# Minibinder mutations against serine acetyltransferase

The target is serine acetyltransferase from the Vibrio harveyi group.

Target sequence: MLRKIRSDWEFNSFSSFITLLIYRLEHFIFLKFKWSIRFFRFFFTLIKRLFGLQSQISYKAVIGERVRLPHKAFGVVISSKARIGNDVTIFHNVTIGVNESKINNEITIGDRCYLSTGAKVISCNLGEDVSVTPNAVVYFDCGPSCIVTMQGIKEND

Starting binder sequence: MSKDELFDIIESVVKFAAKVLAKQDEDGLSDEEIFEAFKKYFNKHPDKYKKLAIFLLKKAKKGDKAAAGLLLIFKMLNPKGFKKYKEEFLNQ

None of these binders has been made or assayed, so every structure and binding effect is a computed prediction.

1. When p.Phe55Ile is introduced into the starting binder, the first template, the complex is predicted to be weaker. Phe55, in binder helix 3, rests against target Phe14. The mutant cannot be placed reliably on the target, so the value of that aromatic pairing is only an inference.

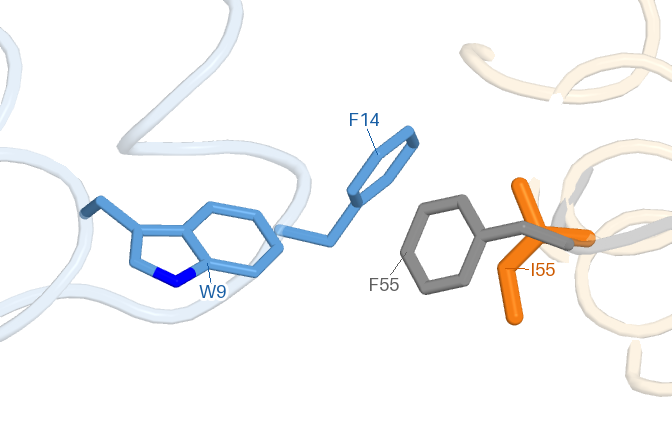
The p.Phe55Ile site, with the old side chain in gray, the new one in orange, and target Trp9 and Phe14 in blue. Each close-up shows one of several predicted models, with close polar atoms joined by dashes; a bond that most other predictions lack is treated as absent in the text.

2. Versus the template, the p.Ile34Val mutant is predicted to bind about equally well. Shortening this helix 2 side chain loses its contact with target Phe39, while binder Ala18 and Ala22 pick up target Phe28 and Phe33, respectively, perhaps in compensation. The template keeps Ile34.

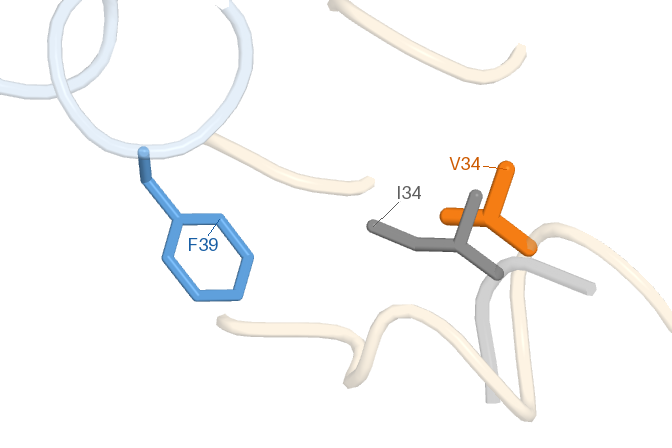
The p.Ile34Val site beside target Phe39.

3. Due to p.Ala18Gln, p.Leu21Ala and p.Ala66Thr, the modelled interaction is reinforced. In binder helix 1, Gln18 reaches target Met1 and Phe28, where alanine has no steady partner. Ala21 keeps leucine's contacts with target Ile29 and Phe33 but gives up Phe28 and Phe40, and binder Ala22 gains target Phe33. In helix 4, Ala66 meets only target Ile18, whereas Thr66 adds target Phe14, Leu53 and a hydrogen bond to Ser15, which loses its bond to binder Asp64. Threonine's methyl and hydroxyl plausibly suit this mixed patch, though no mutation can be credited alone. This mutant becomes the template.

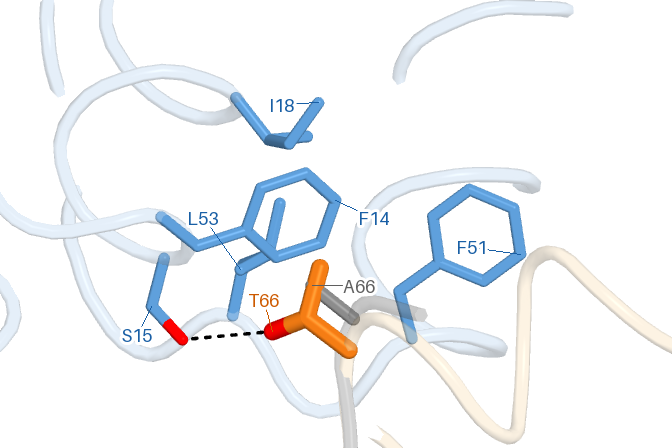
The p.Ala66Thr site among target Phe14, Ser15, Ile18, Phe51 and Leu53.

4. With p.Asp31Asn, p.Asp64Pro and p.Gly69Glu installed, the binder is expected to be far inferior. In the template, Asp31 in helix 2 lies against target Phe39, loop residue Asp64 grazes target Phe14 and Ser15, and Gly69 in helix 4 grazes target Phe51. The mutant has no dependable placement, so contacts cannot explain the result. Proline may strain the loop, or glutamate may bring charge too near a nonpolar surface. None is kept.

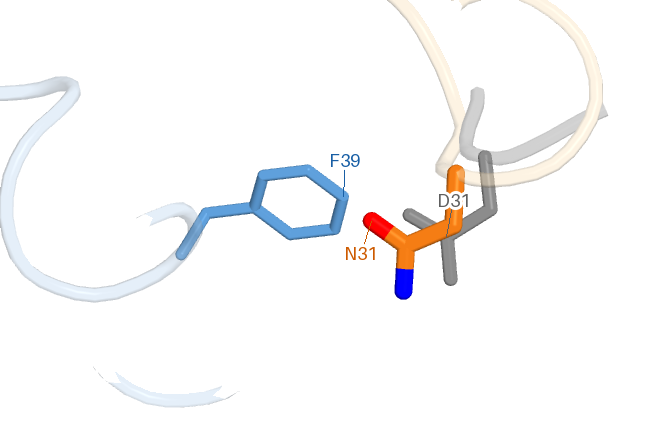
The p.Asp31Asn site beside target Phe39, with the mutant laid onto the template's pose.

5. Grafting p.Leu56Met onto the template leaves its predicted grip on the target about unchanged. Leu56 in helix 3 touches target Phe14, while the more flexible methionine finds no lasting contact, suggesting that this one contributes little. Leu56 stays.

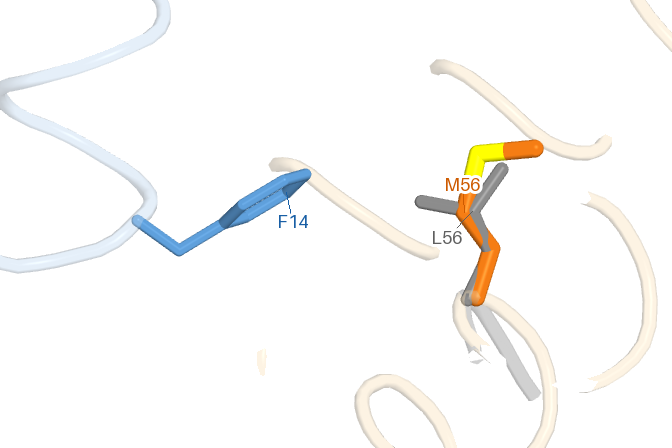
The p.Leu56Met site beside target Phe14.

6. Predicted annotation for p.Asp25His: affinity-enhancing. Asp25 in binder helix 1 contacts target Phe33 and hydrogen-bonds to Ser36. Histidine keeps both partners, with the hydrogen bond now involving backbone. A largely neutral ring may be a better neighbour for phenylalanine than a carboxylate is. His25 joins the template.

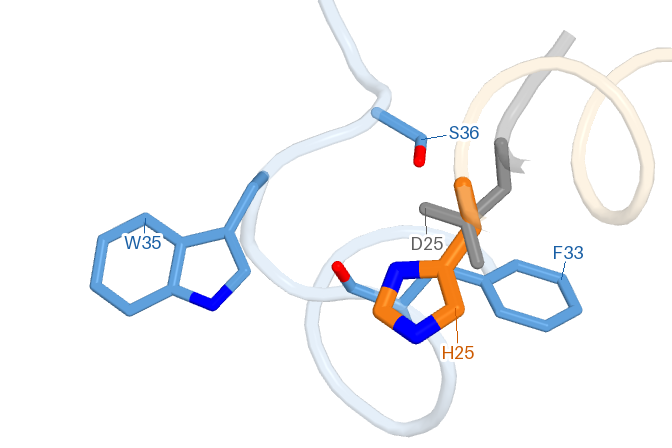
The p.Asp25His site with target Phe33, Trp35 and Ser36.

7. When p.His25Ile, p.Phe35Leu and p.Thr66Ile are introduced, the computed complex is much weaker. Both isoleucines preserve the local packing, but the hydrogen bonds from binder position 25 to target Ser36 and from position 66 to target Ser15 disappear. Binder Glu11 and Ala21 also lose target Leu2 and Ile29, respectively. Position 35 in helix 2 has no steady target contact either way, though it could affect the fold. The lost hydrogen bonds are a plausible but unisolated cause, and the template stands.

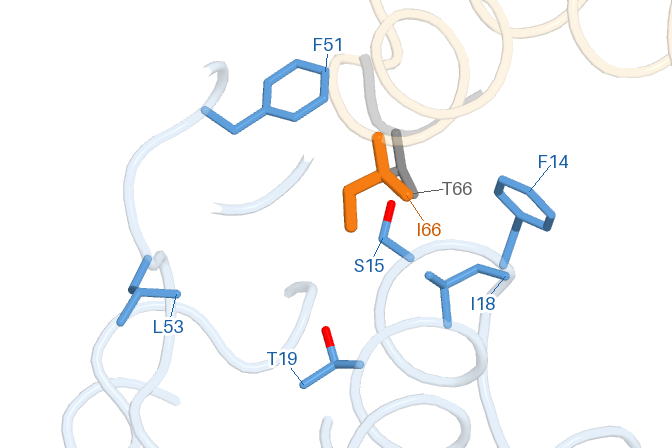
The p.Thr66Ile site among target Phe14, Ser15, Ile18, Phe51 and Leu53.

8. Versus the template, the p.Ala67Arg mutant is predicted to be by far the weaker binder. Ala67 in helix 4 only brushes target Phe14. Arginine contacts that ring more fully, but binder Ala21 loses target Phe40. A long, charged side chain may fit poorly here and disturb distant packing. Ala67 stays.

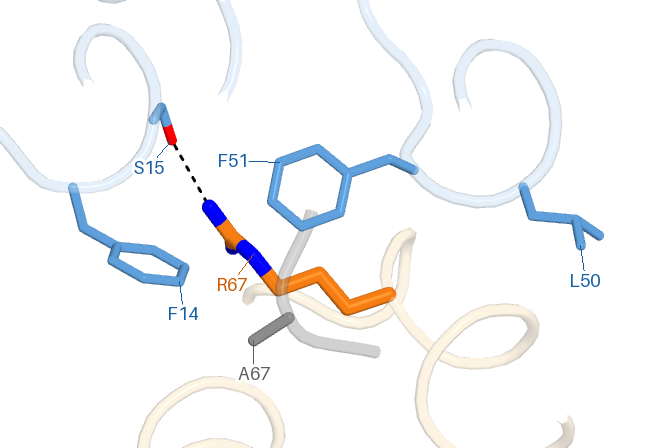
The p.Ala67Arg site with target Phe14, Ser15, Leu50 and Phe51.

9. Due to p.Gly69Ile, the predicted interaction is undermined. Binder Gly69 sits just within reach of target Leu50 and Phe51, whereas Ile69 meets target Leu46 and the binder docks differently. The original arrangement probably lacks room for a bulky side chain here, so the template keeps glycine.

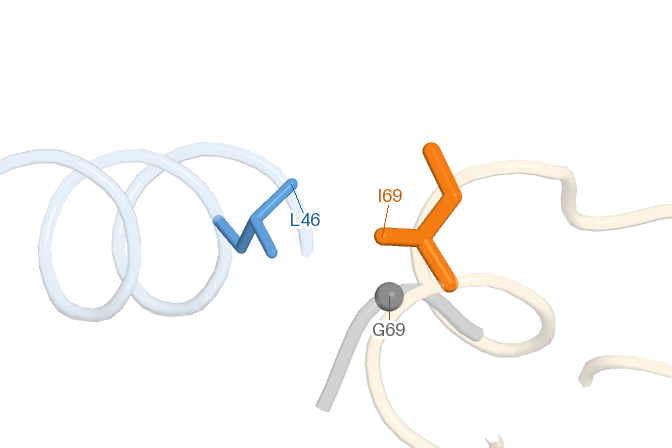
The p.Gly69Ile site beside target Leu46, with the template laid onto the mutant's pose.

10. With p.Ala22Val installed, the binder is expected to prove inferior. Either residue at this helix 1 position contacts target Phe33, but with valine, binder Ala21 loses its own contact with that ring. The branched side chain may crowd out its neighbour, and it also favors helices less than alanine does. Ala22 stays.

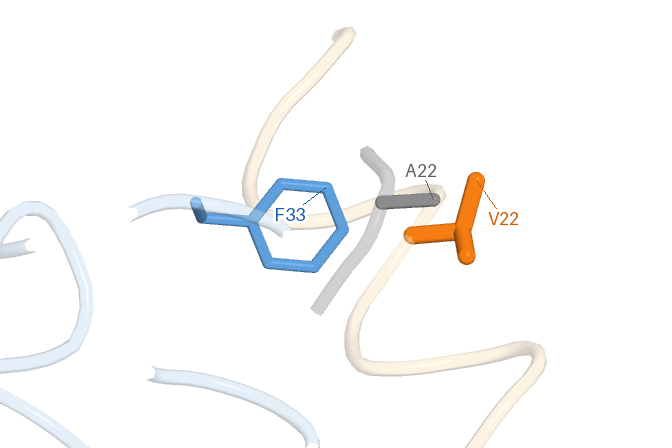
The p.Ala22Val site beside target Phe33.

11. Grafting p.Asp31Tyr onto the template greatly improves its predicted grip on the target. Asp31 in helix 2 only skims target Phe39. Tyrosine lies against target Phe39, Phe42 and Phe43 and hydrogen-bonds to the Phe39 backbone, while binder Phe55 gains target Trp9. The benefit likely comes from replacing a short acid with a ring that fits the aromatic cluster and still offers a polar group. Tyr31 joins the template.

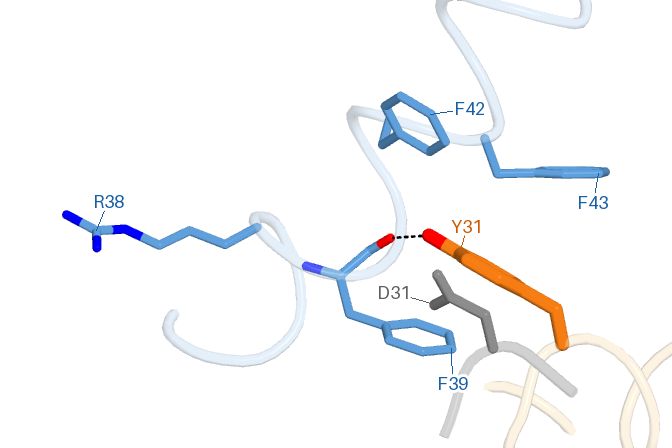
The p.Asp31Tyr site with target Arg38, Phe39, Phe42 and Phe43.

12. Predicted annotation for p.Leu6Val: roughly affinity-neutral. Leucine and valine at this helix 1 position both lean on target Trp9, so the smaller hydrophobic side chain appears sufficient. The template keeps Leu6.

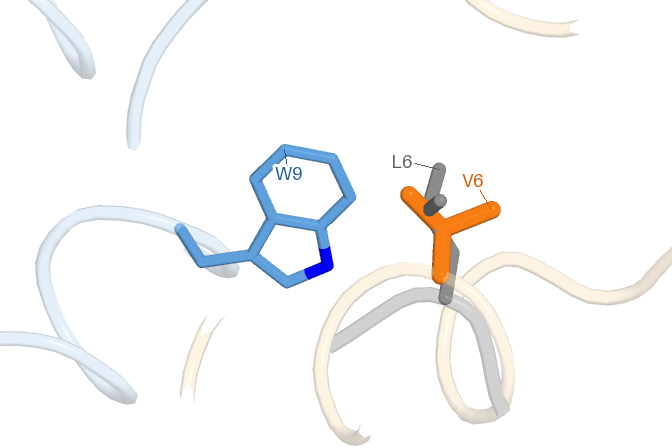
The p.Leu6Val site beside target Trp9.

13. When p.Lys3Arg, p.Ile34Val and p.Ile73Leu are introduced, the modelled complex is about as tight as before. In helix 1, Arg3 retains lysine's packing and backbone hydrogen bond with target Trp9 and adds a bond to that residue's backbone. Binder Val34 keeps target Phe39 but loses Phe40, and Leu73 in helix 4 trades target Leu50 for Ile47 while keeping Phe51. Binder Tyr31 and Phe55 lose target Phe43 and Trp9, respectively. These conservative changes may be individually minor or may offset one another. None is carried forward.

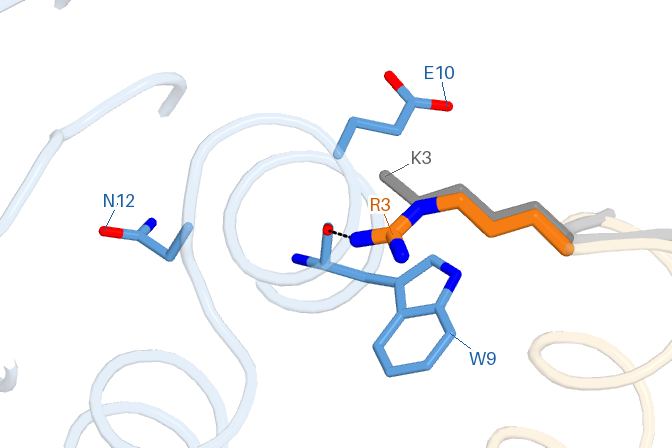
The p.Lys3Arg site with target Trp9, Glu10 and Asn12.

14. Versus the template, the mutant with p.Glu11Asn, p.Lys65Gln and p.Thr66Asp is predicted to bind far more weakly. In helix 1, Asn11 still touches target Leu2, but binder Val14 and Lys15 no longer do. In helix 4, Gln65 lacks lysine's faint contact with target Phe51, which binder Ile73 also loses. Asp66 stays hydrogen-bonded to target Ser15 but gives up threonine's packing with target Phe14, Ile18, Phe51 and Leu53 and its bond to the Phe51 backbone. A charge probably suits this mostly nonpolar patch poorly, although the other mutations may contribute. The template stands.

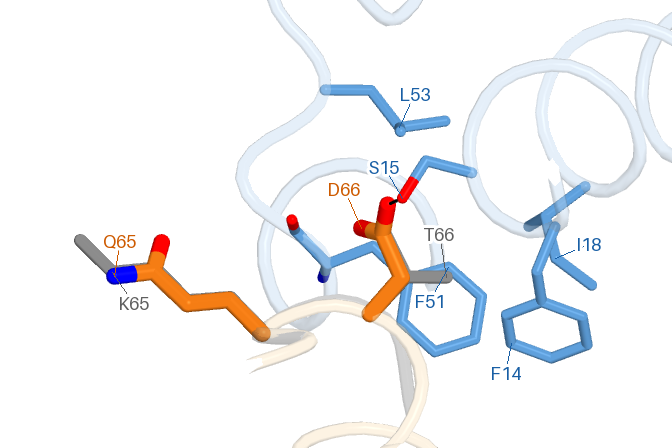
The p.Thr66Asp and p.Lys65Gln sites with target Phe14, Ser15, Ile18, Phe51 and Leu53.

15. Due to p.Phe7Thr, p.Ile10Leu and p.Ala22Val, all in helix 1, the computed interaction is severely undermined. Binder Phe7 spans target Ile5, Arg6 and Trp9, while threonine only touches Arg6 and hydrogen-bonds to Trp9. Leu10 keeps target Trp9 and Phe17. Val22 keeps target Phe33, which binder Ala21 again loses. Binder Lys3 loses its backbone hydrogen bond to target Trp9, and binder Glu11 leaves target Leu2 for a salt bridge with Arg6. Removing the Phe7 ring may compound the penalty seen with p.Ala22Val alone. None is kept.

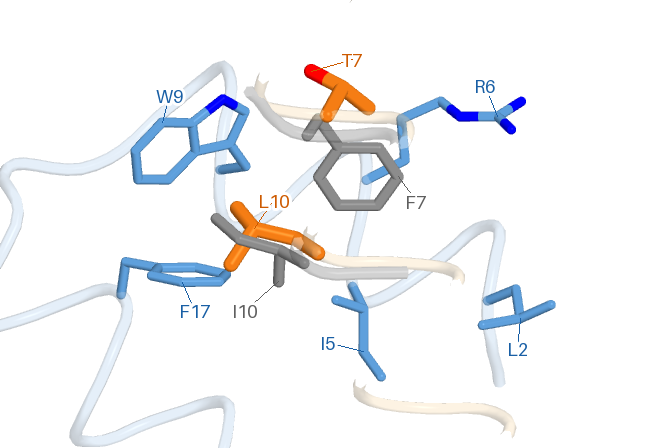
The p.Phe7Thr and p.Ile10Leu sites with target Leu2, Ile5, Arg6, Trp9 and Phe17.

16. With p.Leu70Ala installed, the binder is expected to prove about equivalent. Leu70 in helix 4 contacts target Phe14, Ile18 and Phe51, and alanine retains only Phe51. The contacts do not explain why this loss is tolerated. The template keeps Leu70.

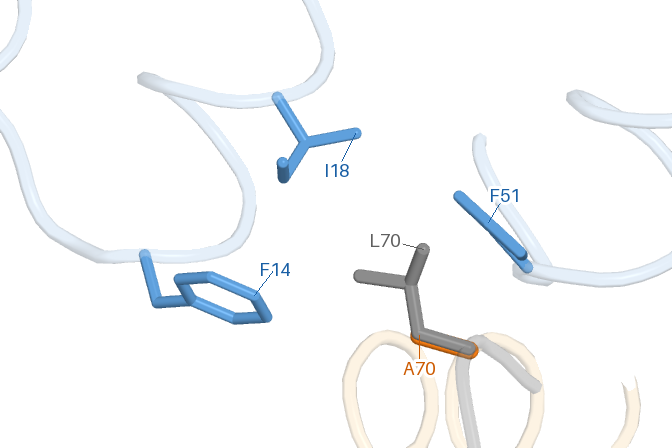
The p.Leu70Ala site with target Phe14, Ile18 and Phe51.

The best design overall is mutant 11, which carries p.Ala18Gln, p.Leu21Ala, p.Asp25His, p.Asp31Tyr and p.Ala66Thr. It is predicted to bind far better than the starting binder, and its interface is modelled with confidence.

Final binder sequence: MSKDELFDIIESVVKFAQKVAAKQHEDGLSYEEIFEAFKKYFNKHPDKYKKLAIFLLKKAKKGDKTAAGLLLIFKMLNPKGFKKYKEEFLNQ

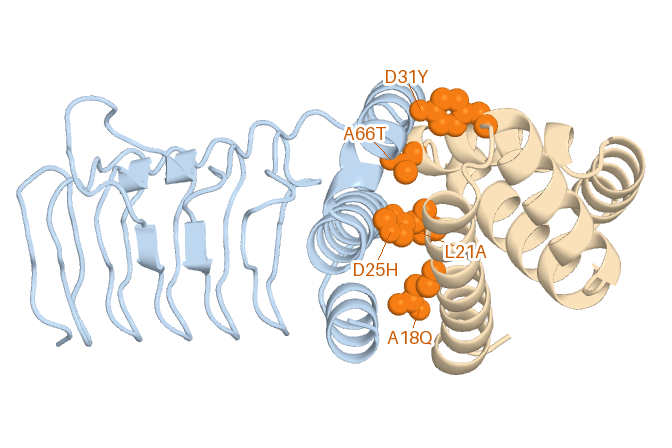
The final complex, with the target in pale blue, the binder in pale orange and the side chains that differ from the start as orange spheres.

The predictions favor a binder that covers this target's aromatic surface and adds hydrogen bonds from uncharged side chains. The clearest preferences are tyrosine at binder position 31, against target Phe39, Phe42 and Phe43, and histidine at position 25, beside target Phe33 and Ser36. They also favor keeping binder Phe55 against target Phe14. Evidence from combined mutations supports binder Thr66, which both packs and hydrogen-bonds around target Ser15, along with binder Gln18 and Ala21 near target Phe28 and Ile29, and a ring at binder position 7 against target Trp9.

Binder positions 22, 67 and 69 are best left small, whereas positions 6, 34, 56, 70 and probably 73 tolerate the nonpolar replacements tried. The predictions argue against adding bulk at the small positions, removing the ring at 55 and, less certainly, removing the ring at 7 or putting a charged or purely nonpolar side chain at 66.